We began with a 67-residue minibinder set against its target, an 8-oxo-dGTP diphosphatase from Actinomycetes.

The starting binder: RDYDALLPKYGDVELVSAEELTVKGREYIAFELRRKDKPDESAIFLIDKEAEDFEELFEKALEKILQ

The target: MISANHLRGLEQEAAADGIDRLVVGAVIRNQGNVLLLERPVDDFMGGIWELPSGKVEPGEKLDAALAREVAEETGLTIETITSYLGHFDYLGGSGSLRRQLNFAITVGSTEPVILTEHVSYQWASLDGKLPVTDSVREVLRSVS

Folding the sequences together gives this model.
């Protein structure tokens, strides 16, 4: 479950922790499966599958960023933010400390999925070993 | 706002807040809804302010929070 106060608290916690950039990630379910996007082969960590995700822009609220990134990366329209699934931290290319905040969400329709930067998508079963990073795998275990 | 007319019909639901936000030039309302008997179990529903079926979408959100 998630409230507006919780979202504000996540921003405050990241600032207190010295996070340089926030990233939002979305766990989108369709009949028990989760939407994963495949990174381009010639990109950093090419061939890995990841959550729809992206950087929060300056002055952008977390719920707005989540809605925008889901729309931009998948063509889907967010309907509900149902819960917060935790975060993981990593270093960006410039050495900036980034925190990805992950959310369970629903969408108005699960089709069509329209990609912009990823090479493919799948509605992946949570029952198998997914070709994702350990951090993403841990997030996905929290919804199984 | 027109969504206020639906709330009496769903007396077990509390509208905690309605916050306006803009996504790529489109305006939404982010509604925080919860059951009155479960005050720690909120969800946030995003509904396009310009949707022709706005009231239907809001009613669906009220029904979902009761499930």
């Amino acid at each position: 479950m998630i409230s507006a106060n919780h979202l504000r608290g996540l921003e405050q916690e990241a600032a207190a922790d010295g996070i340089d950039r926030l990233v939002v990630g979305a766990v989108i379910r369709n009949q028990g499966n989760v939407l994963l996007l495949e990174r381009p082969v010639d990109d950093f960590m090419g061939g890995i599958w990841e959550l729809p995700s992206g950087k929060v822009e300056p002055g952008e609220k977390l719920d707005a960023a989540l809605a925008r990134e889901v729309a931009e990366e998948t063509g889907l329209t967010i309907e509900t933010i149902t819960s917060y699934l935790g975060h993981f931290d990593y270093l960006g290319g410039s050495g900036s400390l980034r925190r990805q905040l992950n959310f369970a969400i629903t969408v108005g329709s699960t089709e069509p999925v329209i990609l912009t930067e990823h090479v493919s998508y799948q509605w992946a079963s949570l029952d198998g070993k997914l070709p994702v990073t350990d951090s993403v795998r841990e997030v996905l275990r929290s919804v199984s | 706002r027109d969504y206020d007319a639906l709330l009496p019909k769903y007396g077990d639901v509390e509208l905690v807040s309605a916050e306006e936000l803009t996504v790529k030039g489109r305006e939404y309302i982010a509604f925080e809804l919860r059951r009155k008997d479960k005050p720690d179990e909120s969800a946030i529903f995003l509904i396009d302010k310009e949707a022709e079926d706005f009231e239907e979408l809001f009613e669906k959100a009220l029904e979902k929070i009761l499930q």

Every structure and binding effect here was computed rather than measured, so any of them may be mistaken.

The binder's third strand formed the center of the interface. Its Ser42, Ile44 and Leu46 made backbone hydrogen bonds with target Ile2, Ile81 and Glu79, respectively. The Ile44 side chain nestled against target Ile2, Ser3 and Leu7, while binder Phe45 rested on target Thr80.

Alongside, binder Leu21, Val23 and Lys24 lay against the target helix bearing Ala64, Arg68 and Glu72, and binder Glu32 hydrogen-bonded to the backbone of target Ala4. Salt bridges joined binder Glu19 to target Lys61 and binder Lys64 to target Glu79.

A script chose the mutations, making each variant from the best binder so far, which we'll call the baseline.

## Variant 1: T22E and E32D

Binder Thr22 only grazed target Ala64, while Glu32 touched target Ser3 and bonded to Ala4. Checked in silico, T22E with E32D looked like an upgrade, and became the baseline.

Glu22 found no lasting partner, but Asp32 kept the hydrogen bond and also pressed against target Ala4. Binder Glu19 gained a salt bridge to target Arg8, and binder Ser42 and Ala43 added hydrogen bonds to target Ile2. Perhaps the shorter acid let the sheet settle closer, though neither mutation was tested alone.

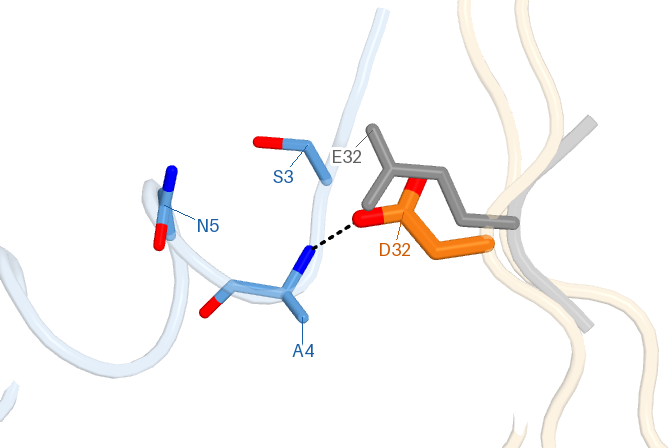
E32D beside target Ser3, Ala4 and Asn5, with the old side chain gray, the new one orange and the target's residues blue. Dashes in these pictures mark polar contacts in a single prediction; the description keeps to bonds found in a majority of the models.

## Variant 2: I44W and L46R

Binder Ile44 sat among target Ile2, Ser3, Leu7 and Ile81, and Leu46 also leaned on target Ile81. Introducing I44W and L46R was predicted to lower binding sharply.

No reliable pose emerged. A bulky ring and a positive charge plausibly suited this largely hydrophobic patch poorly.

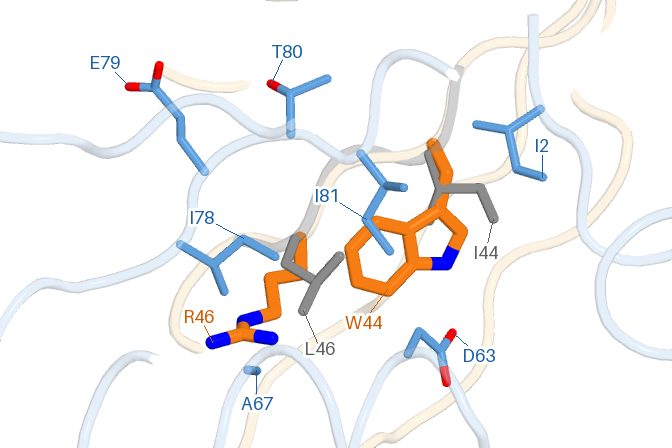
I44W and L46R laid onto the baseline's pose, near target Ile2, Ile78 and Ile81.

## Variant 3: L21K, K24E and I44L

Binder Leu21 touched target Asp63 and Ala64, Lys24 touched target Glu72, and Ile44 occupied that same patch. Introduced together, L21K, K24E and I44L were a major setback for predicted binding.

The binder could not be placed with confidence. Repulsion between its Glu24 and target Glu72 was one possible cause, and disturbed packing at either other position was another.

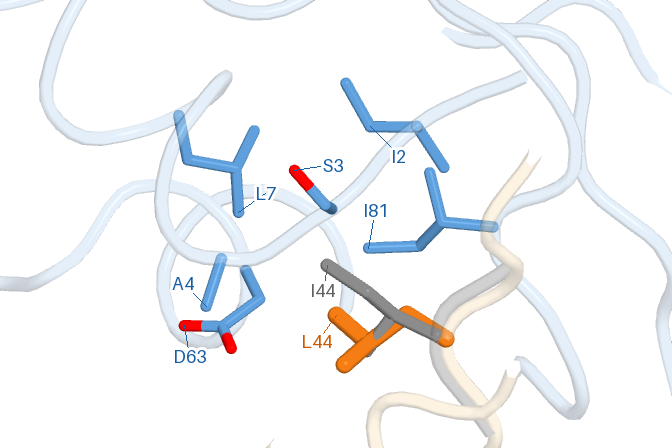
I44L superimposed on the baseline's pose, among target Ile2, Ser3, Leu7 and Ile81.

## Variant 4: V23I and A43S

Binder Val23 rested on target Ala67 and Arg68, and Ala43 shared a backbone hydrogen bond with target Ile2. When the V23I and A43S variant was assessed, its computed binding was far weaker than the baseline's.

These small changes left no dependable pose to explain the loss. There may have been little room beyond valine against the target helix, but the serine could equally have been responsible.

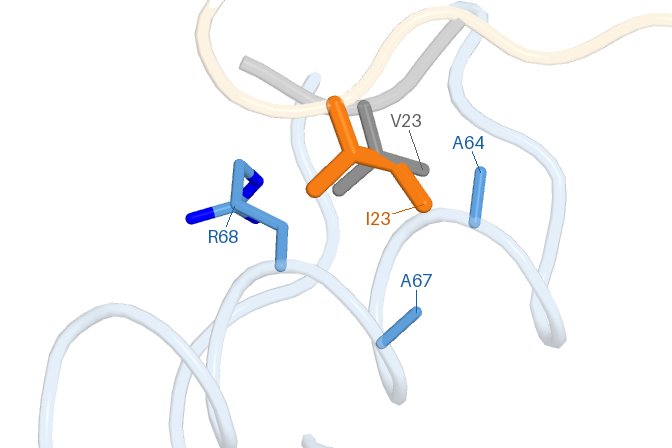
V23I with target Ala64, Ala67 and Arg68.

## Variant 5: K24Y and D32S

Binder Lys24 lay against target Glu72, while Asp32 engaged target Ser3 and Ala4. By prediction, K24Y and D32S likely made a much looser binder.

Tyr24 reached target Arg68 and hydrogen-bonded to Glu72, and Ser32 still bonded to target Ala4 but no longer packed against it. Elsewhere, binder Ser42 and Ala43 lost their backbone pairing with target Ile2, and binder Lys64 lost its salt bridge. Those losses apparently outweighed the local gains.

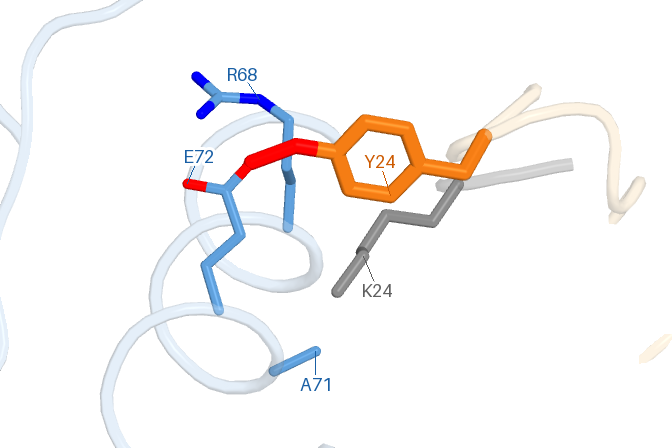
K24Y near target Arg68, Ala71 and Glu72.

## Variant 6: L21I and A30S

Binder Leu21 covered target Asp63 and Ala64, whereas Ala30 hardly reached that aspartate. Under L21I and A30S, the modelled affinity moved upward, and both were carried forward.

Ile21 kept the same partners, Ser30 hydrogen-bonded to target Asp63, and binder Leu46 shifted from target Ile81 to Ile78. Offering the carboxylate a hydroxyl probably helped, and isoleucine's preference for strands may have contributed.

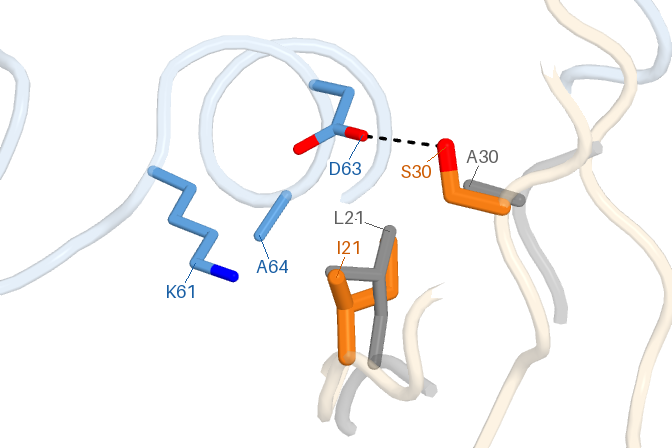
L21I and A30S beside target Lys61, Asp63 and Ala64.

## Variant 7: E19Q and D32N

Binder Glu19 formed salt bridges with target Arg8 and Lys61, and Asp32 bonded to the backbone of target Ala4. We checked E19Q with D32N computationally, and it looked like a severe downgrade.

There was no convincing pose. Amides preserve the acids' shapes but remove their charge, so losing the salt bridges was a reasonable suspect.

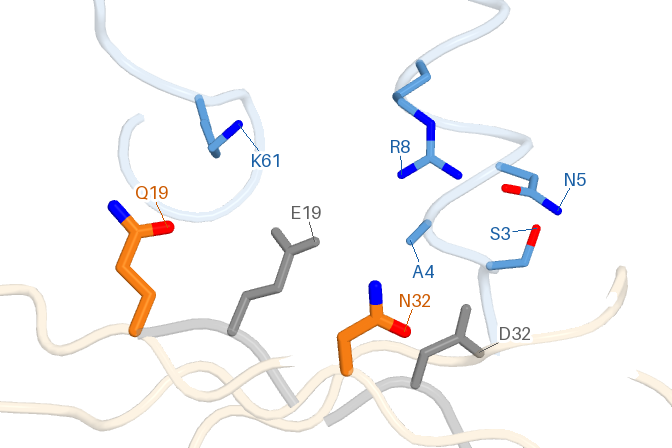
D32N and E19Q with target Ser3, Ala4, Arg8 and Lys61.

## Variant 8: E22T and S30A

Binder Glu22 merely brushed target Ala64, while Ser30 bonded to target Asp63. Restoring the original residues through E22T and S30A was predicted to lower binding.

Thr22 remained peripheral, and Ala30 could not make the hydrogen bond, although binder Leu46 regained target Ile81. This supported a role for the serine hydroxyl without isolating it.

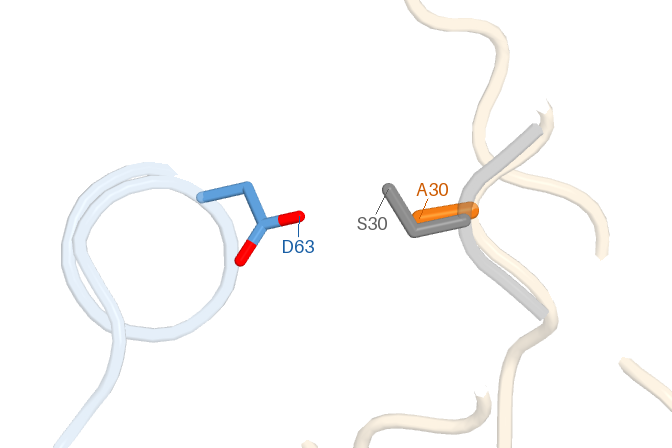
S30A next to target Asp63.

## Variant 9: E19N and L46Y

Binder Glu19 paired with target Arg8 and Lys61, and Leu46 rested on target Ile78 while bonding to the Glu79 backbone. In this binder, E19N and L46Y were a large setback for computed binding.

The pose was uncertain. Asparagine could not form salt bridges, and tyrosine may have crowded the paired strands.

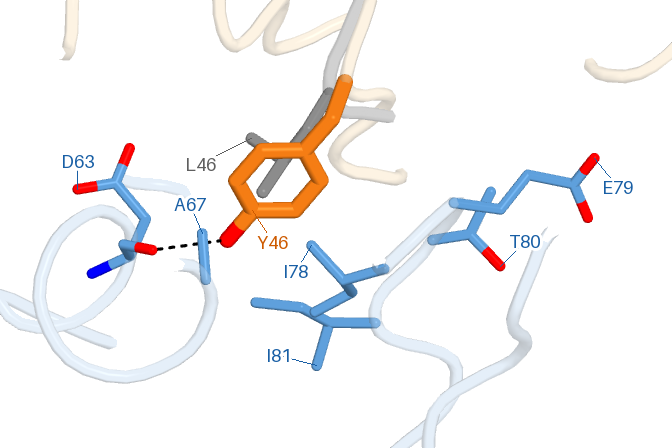
L46Y among target Asp63, Ile78, Glu79 and Ile81.

## Variant 10: E19D and I21Y

Binder Glu19 still reached target Arg8 and Lys61, and Ile21 lay over target Asp63 and Ala64. For the E19D and I21Y variant, predicted binding was much weaker than the baseline's.

No trustworthy arrangement was found. The shorter acid may have fallen short of its partners, or the ring may have been too large against the helix.

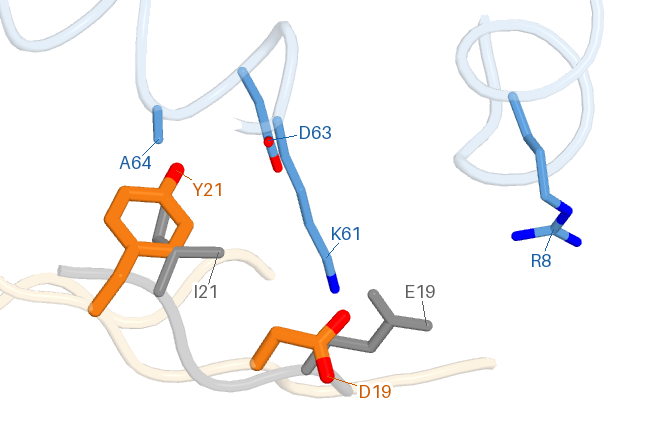
I21Y and E19D with target Arg8, Lys61, Asp63 and Ala64.

## Variant 11: G11P, Y28K and D40E

Binder Gly11 had no regular target contact, Tyr28 skimmed target Thr77, and Asp40 skimmed target Met1. In the prediction, G11P, Y28K and D40E likely made a tighter binder, which became our baseline.

The new residues stayed just as peripheral, so contacts did not explain the gain. Proline might have stiffened its loop, but that remained a guess.

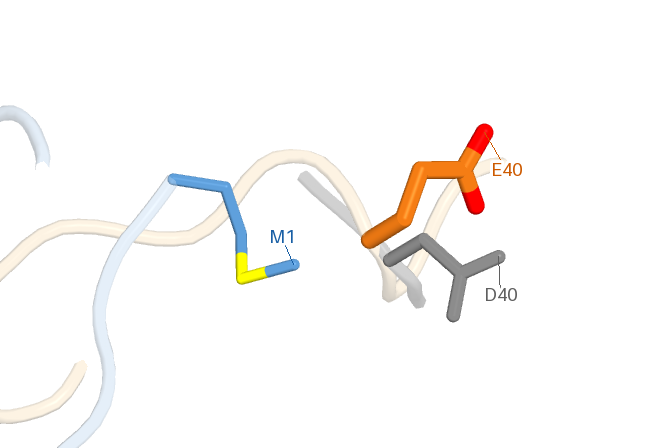
D40E beside target Met1.

## Variant 12: V23M, S42Q and I44T

Binder Val23 touched target Ala67 and Arg68, Ser42 bonded to target Ile2, and Ile44 filled the patch around target Leu7 and Ile81. Under V23M, S42Q and I44T, computed affinity fell steeply.

With no reliable pose, we could only infer that threonine covered the hydrophobic patch poorly, or that the longer side chains got in the way.

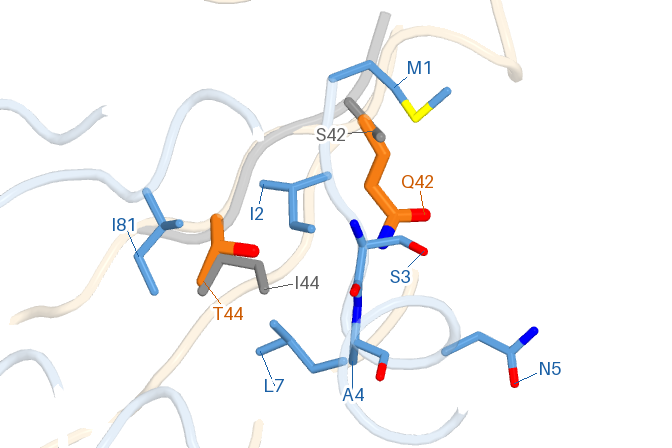
I44T and S42Q laid onto the baseline's pose, near target Ile2, Ser3, Leu7 and Ile81.

## Variant 13: E22W and A43Y

Binder Glu22 grazed target Ala64, and Ala43 paired with the backbone of target Ile2. Checked in silico, E22W with A43Y looked like a downgrade.

Trp22 gained no real contact. Tyr43 reached target Thr82 but gave up its backbone bond, and binder Ser42 also lost a hydrogen bond to target Ile2. The added packing, here and nearby, seemingly failed to repay those bonds.

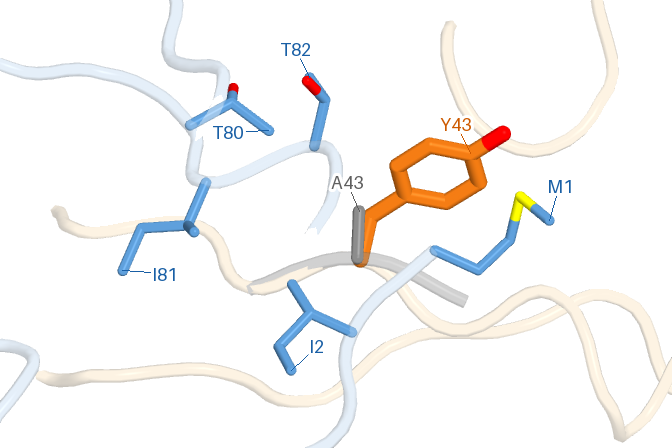
A43Y with target Met1, Ile2, Thr80 and Thr82.

## Variant 14: E19L and K64R

In the current baseline, binder Glu19 bridged only to target Lys61, and Lys64 no longer had a steady partner. Introduced here, E19L and K64R were a setback for modelled binding.

Leu19 lost touch with the target, while Arg64 hydrogen-bonded to target Thr80. The salt bridge was probably worth more than the new bond.

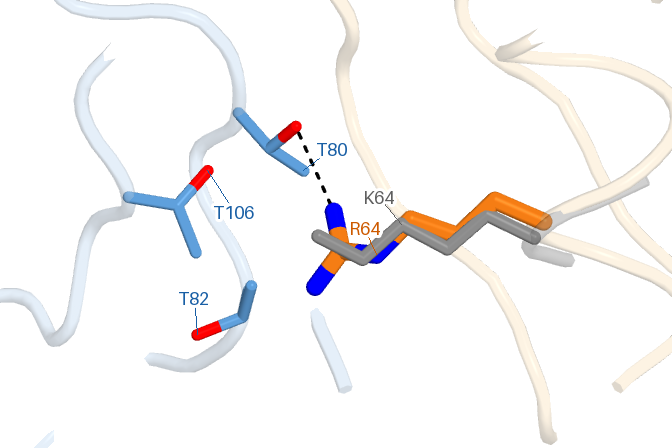
K64R near target Thr80, Thr82 and Thr106.

## Variant 15: D32Y and K64Y

Binder Asp32 fitted against target Ser3 and Ala4, while Lys64 was unengaged. Assessing the D32Y and K64Y variant gave a prediction of far weaker binding than the baseline's.

Tyr32 bonded to the backbone of target Ser3 and Ala4 and touched His6; Tyr64 only brushed target Thr82. But binder Ser42 and Ala43 lost their backbone pairing with target Ile2, and binder Ile44 left target Ser3. The large ring at position 32 may have wedged that segment away.

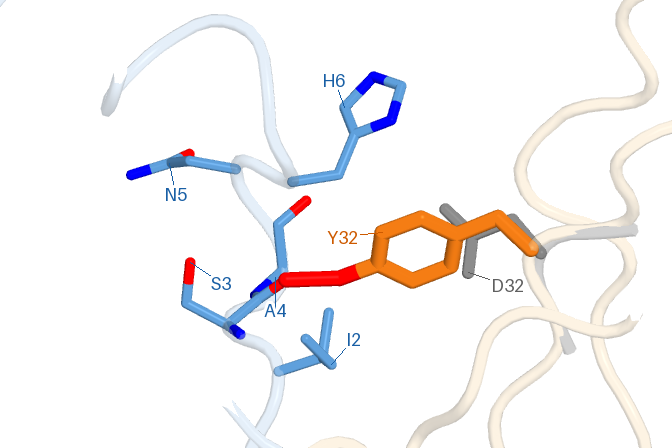
D32Y beside target Ile2, Ser3, Ala4 and His6.

## Variant 16: E19D and F45M

Binder Glu19 held target Lys61, and Phe45 lay on target Thr80. As modelled, E19D and F45M likely made a looser binder.

Met45 kept that packing, but Asp19 had no lasting contact. Since its charge was unchanged, the salt bridge appeared to need glutamate's reach, though losing the aromatic ring could also have mattered.

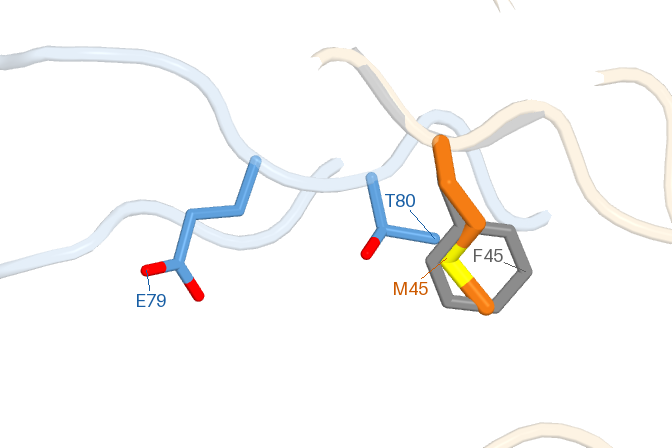
F45M with target Glu79 and Thr80.

## Variant 17: V23M, D32L and S42H

Binder Val23 met target Ala67 and Arg68, while Asp32 and Ser42 bonded to target Ala4 and Ile2, respectively. Under V23M, D32L and S42H, predicted affinity moved far downward.

The binder's placement was unresolved. Leucine's side chain could not hydrogen-bond, and methionine or histidine may have overfilled a close fit.

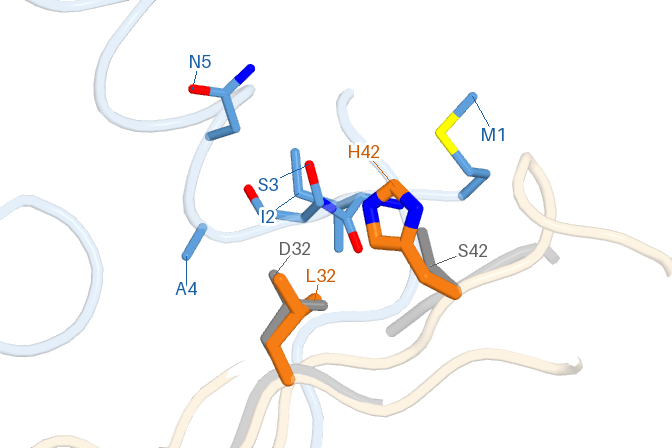
S42H and D32L superimposed on the baseline's pose, beside target Ile2, Ser3 and Ala4.

## Variant 18: D32T and K64D

Binder Asp32 touched target Ser3 and bonded to Ala4, and Lys64 again lacked a partner. Checked computationally, D32T with K64D looked like a wash, so the baseline stayed.

Thr32 preserved the hydrogen bond. Binder Ala43 lost its bond to target Ile2, while binder Val23 gained target Ala64. This suggested that position 32 could manage without a negative charge.

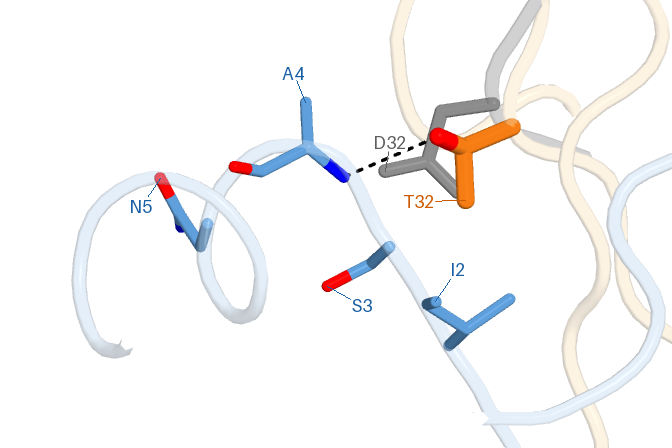
D32T near target Ile2, Ser3, Ala4 and Asn5.

## Variant 19: E19W and L46N

Binder Glu19 paired with target Lys61, and Leu46 engaged target Ile78 and Glu79. Introducing E19W and L46N was predicted to lower binding greatly.

No credible pose remained. Giving up both a salt bridge and a hydrophobic side chain was a likely reason.

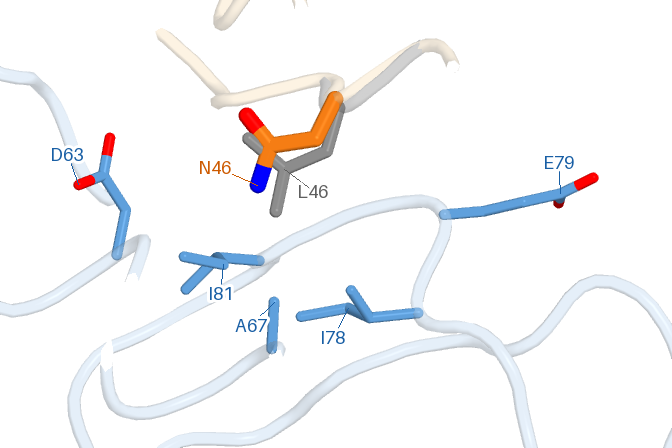
L46N laid onto the baseline's pose, among target Ile78, Glu79 and Ile81.

## What the predictions favored

The best design was variant 11, which carried G11P, L21I, T22E, Y28K, A30S, E32D and D40E. It was predicted to bind far better than the start, with a confidently modelled interface.

Its sequence: RDYDALLPKYPDVELVSAEEIEVKGREKISFDLRRKDKPEESAIFLIDKEAEDFEELFEKALEKILQ

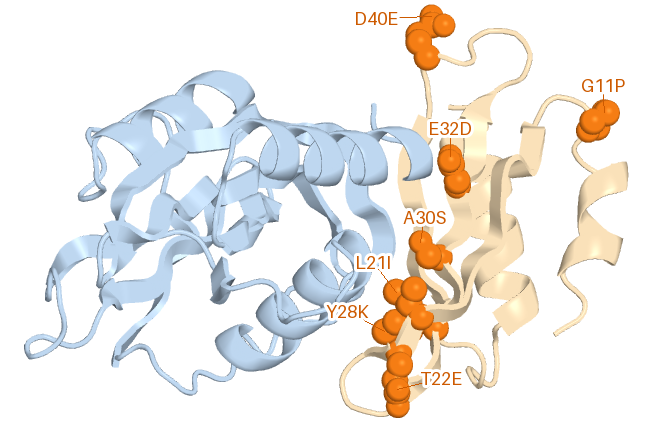
The whole final complex, with the target pale blue, the binder pale orange and side chains that differ from the start as orange spheres.

So what did this target want? Mutations always came in groups, so each lesson about a single position was an inference. The predictions favored a binder strand, positions 42 to 46, whose backbone paired with target Ile2, Glu79 and Ile81. That went with small residues at 42 and 43, isoleucine at 44 in the hydrophobic patch, phenylalanine at 45 over target Thr80, and leucine at 46 against target Ile78.

Around that strand, they favored compact, branched hydrophobic residues at binder positions 21 and 23 against the target helix, and lysine at 24 beside target Glu72. The preferred polar partners were glutamate at 19, long enough to reach target Lys61, serine at 30 for target Asp63, and aspartate or perhaps threonine at 32 for the backbone of target Ala4.

The predictions disfavored variants that shortened or neutralized binder Glu19, enlarged positions 21, 23, 32, 42 or 43, or put polar or bulky residues at 44 or 46. Above all, they disfavored adding aromatic contacts at the expense of the backbone pairing with target Ile2.